# Designing a minibinder for a hemerythrin HHE cation binding domain-containing protein

Target sequence: MNQSLADELVMMLLEDQRLLQRLFDSGELPSDSYHPRLKALHQRNASRLKEIIRAHCWPGISLVGEEASKAAWLVAQHSVSEAGFMAECVHLLEEAVAKDDAEGWQLAFLQDRVRTLAGEPQYYGTQFDVDENGWPTPFPIKDPASVNERRAQLGLDSLEERLGQMTEQERKRRANSQHAS

Starting minibinder: MSEEDGNYSLFEKTYNAIENSDLSEEEKKELKRQLFQILAEGHFSRLGEKGFYKIMKNFYEDLKEKFNQ

Here is the predicted structure of the unmutated complex.
């Protein structure tokens, strides 16, 4: 295991999440658009992940451990300005999953993000929008009648179970909130 | 890391709450899996930064309530 690389990948995730927290704390978030400082950080992290891949291939569990490998996957998931790179990462992640060096649900999420960013129906229903009343709703799904079979093959719960969880969490949030922020 | 440090993100607070709990290692692993999935579900859309933060906050508050009992 490459501990130095693992530590770097984890720090990239922490910087992402700390920036997000600061933007909420400062009142700059929520916003109606992709915040430019988050975009800049995501692009910088994508550039670094490209260098890591070039030097080491996909940073799988065997190279960096489970947590750092998930951090690398999240960097790819957040590279929404880099559609070609994300698609490349899908292929690398497919190979890692085939070797048990990454988890199948990570592949489902990244494939779906690539498809939704391209305006195409997603495969697994992992990407969600909100309806006009703010309730979670999945982006369009390809062949929705068989979506749960596809989800199960990559280790995901049914779409109805996940949507129910998200809906209940939103219900709780509204019940606990006195005012819109 | 201290939960009293105002520099910690909601992700870090949630991760640390899971790690510091009395839950089994299998339960901790499942909660961490859910935490990472939340980070990946809605960043692009109207659930992007806004939706992610609300979902993560609710997840964290549910955990705090559970562990304080």
């Amino acid at each position: 295991m490459n501990q130095s690389l693992a530590d770097e990948l984890v720090m990239m995730l922490l910087e992402d999440q700390r920036l997000l927290q600061r933007l909420f704390d400062s009142g700059e978030l929520p916003s109606d658009s992709y915040h430019p400082r988050l975009k800049a950080l995501h692009q910088r992290n994508a550039s670094r992940l490209k260098e890591i891949i070039r030097a080491h291939c996909w940073p799988g569990i065997s190279l960096v451990g489970e947590e750092a490998s998930k951090a690398a996957w999240l960097v790819a998931q957040h590279s929404v300005s880099e559609a070609g790179f994300m698609a490349e990462c899908v292929h690398l992640l497919e190979e890692a999953v085939a070797k048990d060096d990454a988890e199948g649900w990570q592949l489902a999420f990244l494939q779906d993000r690539v498809r939704t960013l391209a305006g195409e129906p997603q495969y697994y229903g992992t990407q969600f929008d909100v309806d006009e009343n703010g309730w979670p709703t999945p982006f369009p799904i390809k062949d929705p009648a068989s979506v749960n079979e596809r989800r199960a093959q990559l280790g995901l719960d049914s779409l109805e179970e996940r949507l129910g969880q998200m809906t209940e969490q939103e219900r709780k949030r509204r019940a606990n909130s006195q005012h819109a922020s | 890391m201290s939960e009293e440090d105002g520099n910690y993100s909601l992700f870090e607070k949630t991760y640390n709450a899971i790690e510091n709990s009395d839950l089994s290692e299998e339960e901790k692993k499942e909660l961490k899996r859910q935490l990472f999935q939340i980070l990946a579900e809605g960043h692009f859309s109207r659930l992007g930064e806004k939706g992610f933060y609300k979902i993560m906050k609710n997840f964290y508050e549910d955990l705090k309530e559970k562990f304080n009992q």

All structures and binding changes described here are computational predictions, not experimental observations.

## R33K/L39A/H43P

What happens when the binder takes R33K/L39A in its second helix and H43P in the following loop? The predicted effect is positive, and this mutant becomes the current lead.

K33 preserves arginine's contacts with target W105 and G155. A39 gives up leucine's contacts with target Q17 and L74 but retains a backbone hydrogen bond to H78. P43 reaches target L20, while binder E41 gains a salt bridge to target R113. A smaller side chain and a stiffer loop may seat the binder better, though no mutation is tested alone.

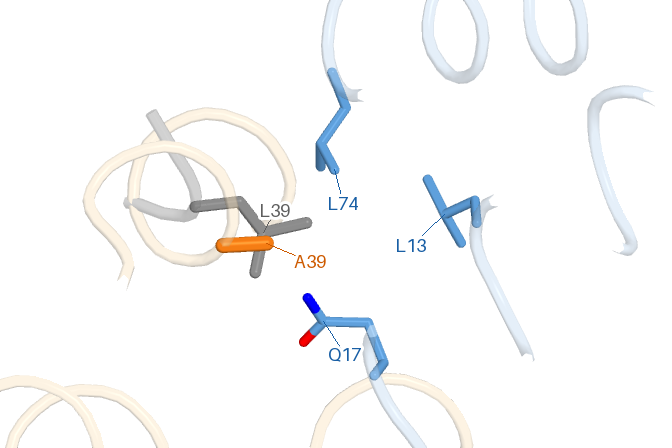
Binder L39A beside target L13, Q17 and L74, with the old side chain gray, the new one orange and target residues blue. These views use one predicted model apiece and draw its polar contacts as dashes; only those that persist from model to model count as bonds in the text.

## F11K/K33M

How does F11K/K33M fare? It underperforms the current lead by a wide margin in silico.

In the first helix, K11 still meets target Q17 but loses phenylalanine's contact with L13. M33 stays against target W105 without the hydrogen bond to the G155 backbone. Putting a charge beside a hydrophobic patch and removing a hydrogen bond donor could both be costly.

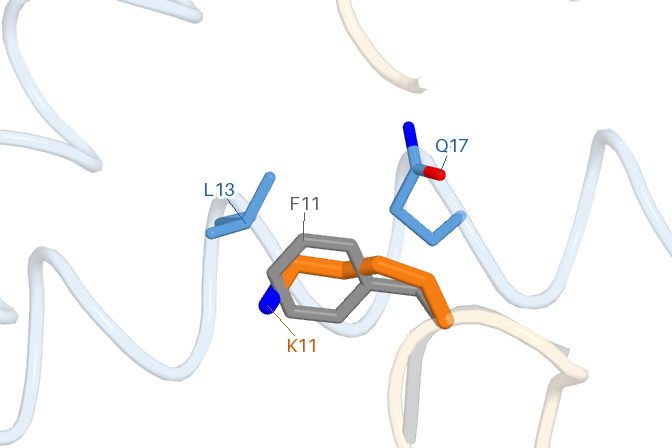
Binder F11K with target L13 and Q17.

## A40P/Y53I

What about A40P in the second helix with Y53I in the third? Predicted affinity is lower, so neither is kept.

P40 adds contact with target L74, but its binder neighbors A39 and E41 lose backbone hydrogen bonds to target H78 and R113. Proline may distort this end of the helix. I53 still touches target F24 but loses all contact with Q21.

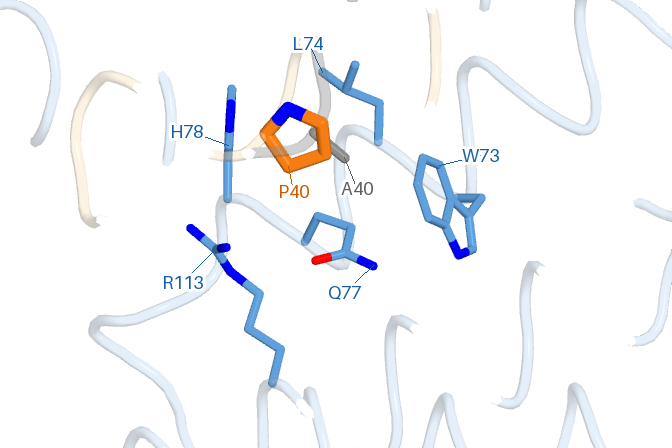
Binder A40P among target W73, L74, Q77, H78 and R113.

## E12R/L47I

Does E12R/L47I change anything? Predicted affinity is about the same, and the current lead stays.

Reversing the charge at binder position 12, in the first helix, breaks the salt bridge to target R18. In the loop, I47 adds target F128 to its contact with V130. The effects may cancel, or both may be small.

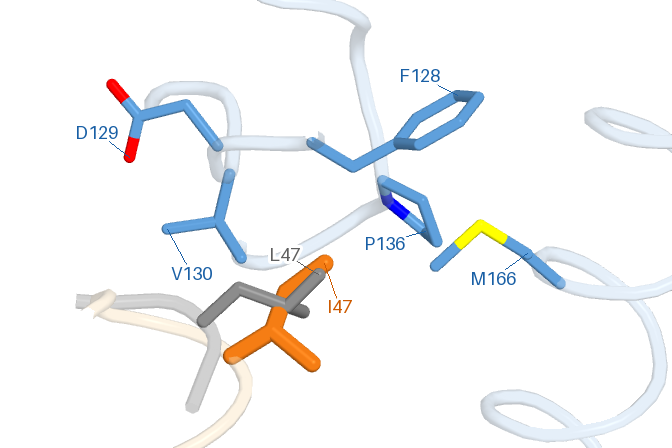
Binder L47I near target F128, D129, V130 and M166.

## F36N/P43R

Where does F36N/P43R leave the design? The pair is computed to be unfavorable and is dropped.

F36, in the binder's second helix, lies against target L13 and K70, whereas the smaller, polar asparagine reaches only K70. R43 trades target L20 for Y34. As with F11K, an aromatic contact with L13 disappears, suggesting that this leucine favors hydrophobic cover, although the lost proline could also matter.

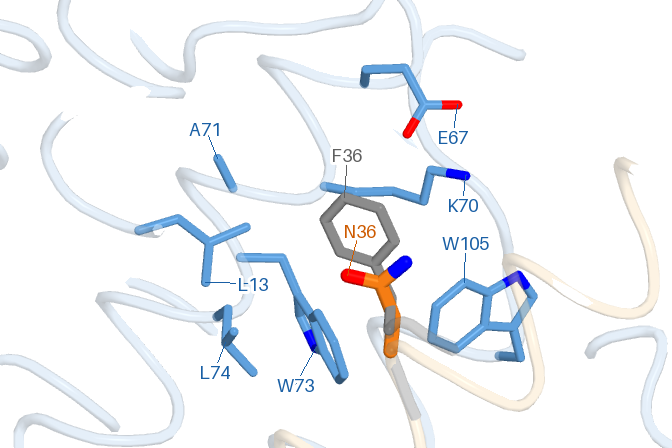
Binder F36N with target residues including L13, K70 and L74.

## E4D/Y15F/N20E

What comes of E4D/Y15F/N20E? The predicted effect is neutral, leaving the current lead in place.

Binder positions 4 and 20 have no lasting contact with the target before or after. F15, in the first helix, rests against target E67 but lacks the hydroxyl that hydrogen bonded to it. That bond appears dispensable.

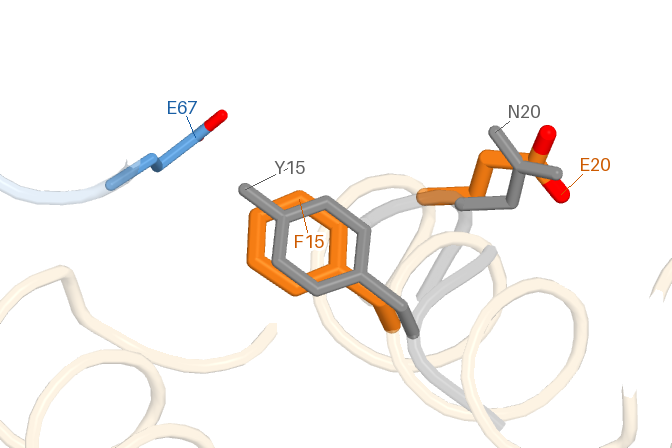
Binder Y15F and N20E with target E67.

## Y15H/K29Q

And Y15H/K29Q? This mutant matches the current lead in silico and does not replace it.

H15 preserves the hydrogen bond to target E67, and binder K32 gains a salt bridge to the same glutamate. In the second helix, K29 only grazes target E66 and E103, and Q29 is similarly distant from E66 and K70. Exchanging such marginal contacts plausibly changes little.

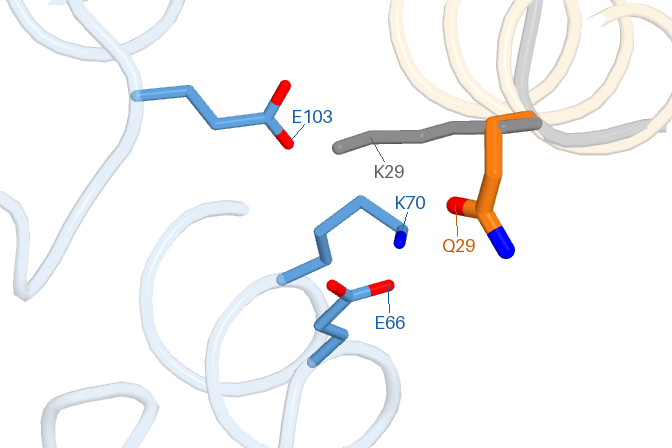
Binder K29Q near target E66, K70 and E103.

## E12V/E41L

How does the binder respond to E12V/E41L? Predicted affinity hardly moves, and the mutations are set aside.

Both glutamates lose their salt bridges, E12 to target R18 and E41 to target R113. V12 merely brushes target L14, while L41 retains the backbone hydrogen bond to R113, which needs no particular side chain. Neither salt bridge seems essential, perhaps because water competes for these charges.

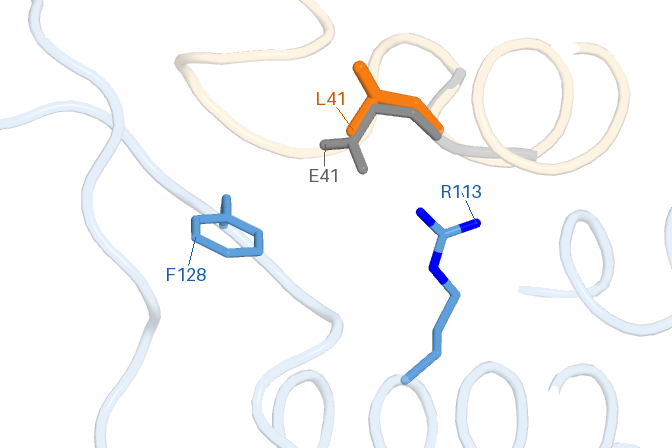
Binder E41L with target R113 and F128.

## N7D/S9Y/N58T

What does N7D/S9Y/N58T do? The combination is computed to be neutral, so the current lead stands.

In the binder's opening loop, D7 makes no stable contact, while Y9 leaves target Q17, spreads across R18, Q21 and R22, and hydrogen bonds to R22. In the third helix, T58 meets target K172, which asparagine only skirted. Binder Y53, however, loses its hydrogen bond to target Q21. New contacts need not add up to a net gain.

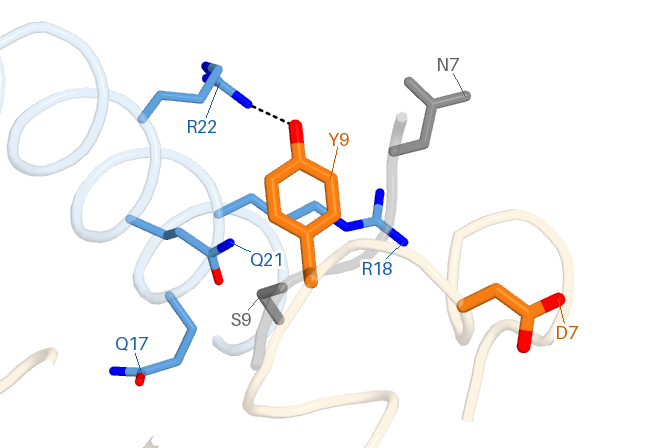
Binder S9Y and N7D near target Q17, R18, Q21 and R22.

## E41Q/Y53F

Does E41Q/Y53F shift the balance? It performs on a par with the current lead in silico and is not adopted.

Q41 loses the salt bridge to target R113 but holds the backbone hydrogen bond. F53 loses the hydrogen bond to target Q21 yet still lies against Q21 and F24. Set beside the Y53I mutant, this suggests the ring matters more than the hydroxyl, though A40P clouds that comparison.

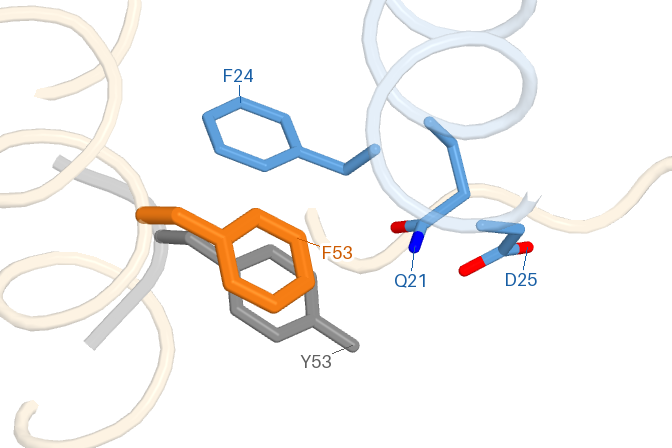
Binder Y53F beside target Q21, F24 and D25.

## E26K/K54E

What follows from the charge reversals E26K/K54E? Predicted affinity is higher, and both carry forward in the current lead.

Binder position 26, in the second helix, has no sustained target contact either way. K54, in the third, placed a positive charge against target R173, and E54 forms a salt bridge there. Turning repulsion into attraction is the likeliest explanation, although the mutations come together. The gain occurs despite binder E41 losing its salt bridge to target R113.

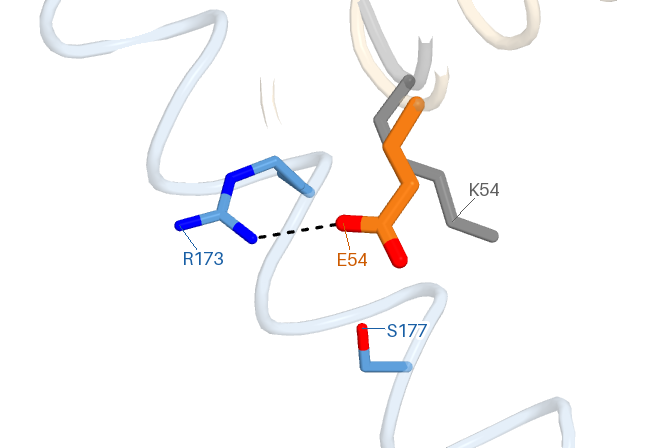
Binder K54E with target R173 and S177.

## A39L/K50V

How does A39L/K50V compare? The predicted effect is negative, and the current lead is retained.

L39 regains contact with target Q17 and L74, and V50, in the third helix, adds target F24 to its contact with P30. But the binder shifts on the target: positions 39 and 40 lose their backbone hydrogen bonds to target H78, and binder F36 leaves target L13. The bulkier leucine may displace the helix, though V50 could contribute.

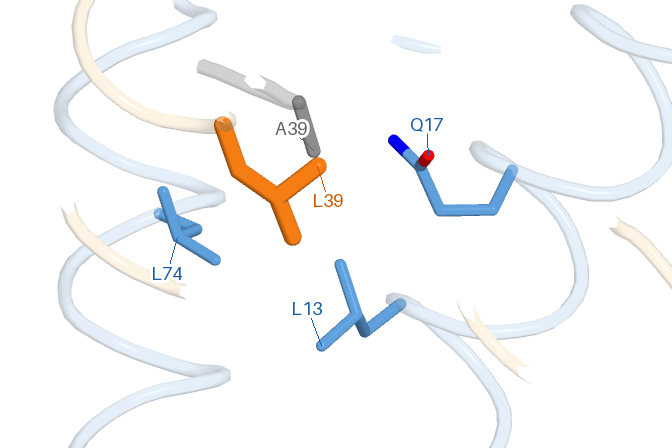
Binder A39L beside target L13, Q17 and L74.

## E12Y/N58Y

What is the effect of two tyrosines, E12Y/N58Y? The mutant underperforms in silico and is discarded.

Y12 touches target L13 and L14 but gives up the R18 salt bridge. Y58 lies against target R173 and N176, losing asparagine's hydrogen bond to N176. Earlier mutants tolerated losing that salt bridge, so ring bulk is a possible cause, but the contacts do not settle it.

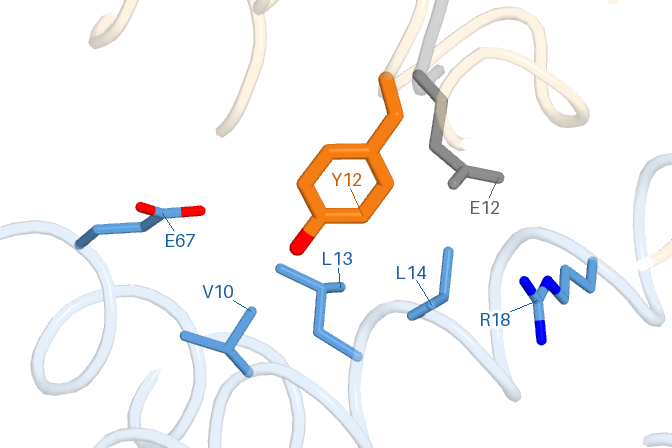
Binder E12Y near target residues including L13, L14 and R18.

## F52V/N58V

And two valines in the third helix, F52V/N58V? They are computed to be favorable, and this mutant takes over as the current lead.

V52 gives up phenylalanine's contact with target L20. V58 loses the hydrogen bond to target N176 but nestles against Q169, K172 and R173, whose long side chains offer nonpolar stretches. A compact hydrophobic group may suit that surface. Still, similarly shaped threonine brought no gain in its mutant, and F52V may contribute in ways the contacts do not explain.

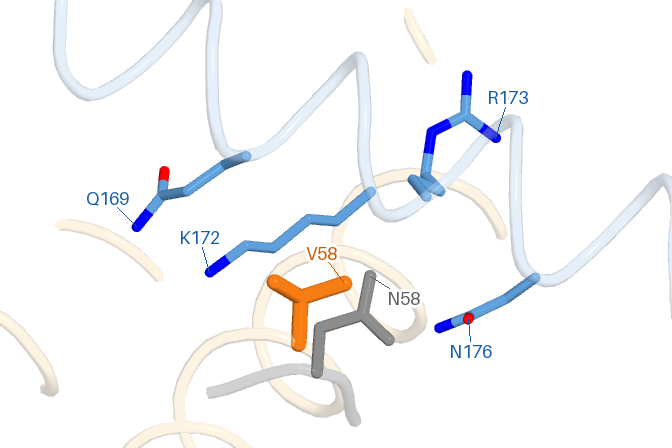
Binder N58V among target Q169, K172, R173 and N176.

## A39L/E49A/F59R

What happens with A39L/E49A/F59R? Predicted affinity is far lower, so the current lead remains.

L39 again meets target Q17 and L74, this time keeping its bond to H78, and again the binder shifts. In the third helix, A49 touches target P30 in place of glutamate's contacts with L29, Y34 and L38. R59 hydrogen bonds to target Q169 but brings a positive charge close to R162. Crowding, lost contact and repulsion could all play a part.

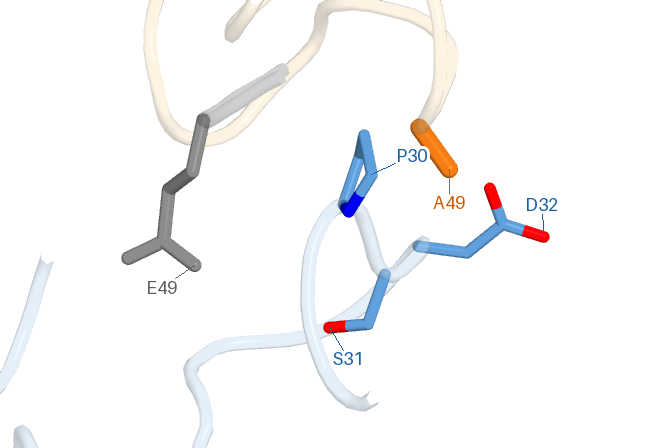
Binder E49A near target P30, S31 and D32, with the old binder laid onto the new pose.

## What the predictions favor

The best design overall carries E26K/R33K/L39A/H43P/F52V/K54E/N58V. Its modeled interface is confident, and it far outperforms the starting design in silico.

Final sequence: MSEEDGNYSLFEKTYNAIENSDLSEKEKKELKKQLFQIAAEGPFSRLGEKGVYEIMKVFYEDLKEKFNQ

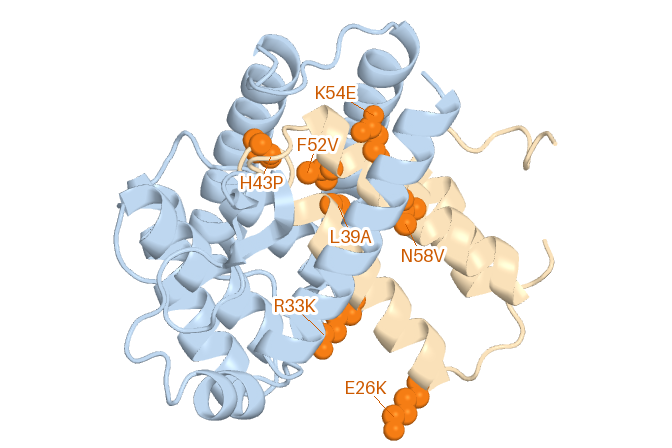
The final complex, with the target pale blue, the binder pale orange and side chains that differ from the start as orange spheres.

Because mutations came in groups, preferences at single positions are inferences. The predictions favor aromatic side chains at binder positions 11 and 36 against target L13, and at 53 against target Q21 and F24. They favor alanines at binder 39 and 40, whose backbones bond to target H78 and R113, followed by proline at 43. Binder 33 suits a lysine that reaches target W105 and G155. Near target R173, the preference is for glutamate at binder 54 and valine at 58.

Salt bridges from binder 12 and 41, and hydroxyls at 15 and 53, appear optional. The predictions argue against charged or small polar residues at binder 11 and 36, leucine at 39, proline at 40, paired tyrosines at 12 and 58, and positive charges facing target R162 or R173.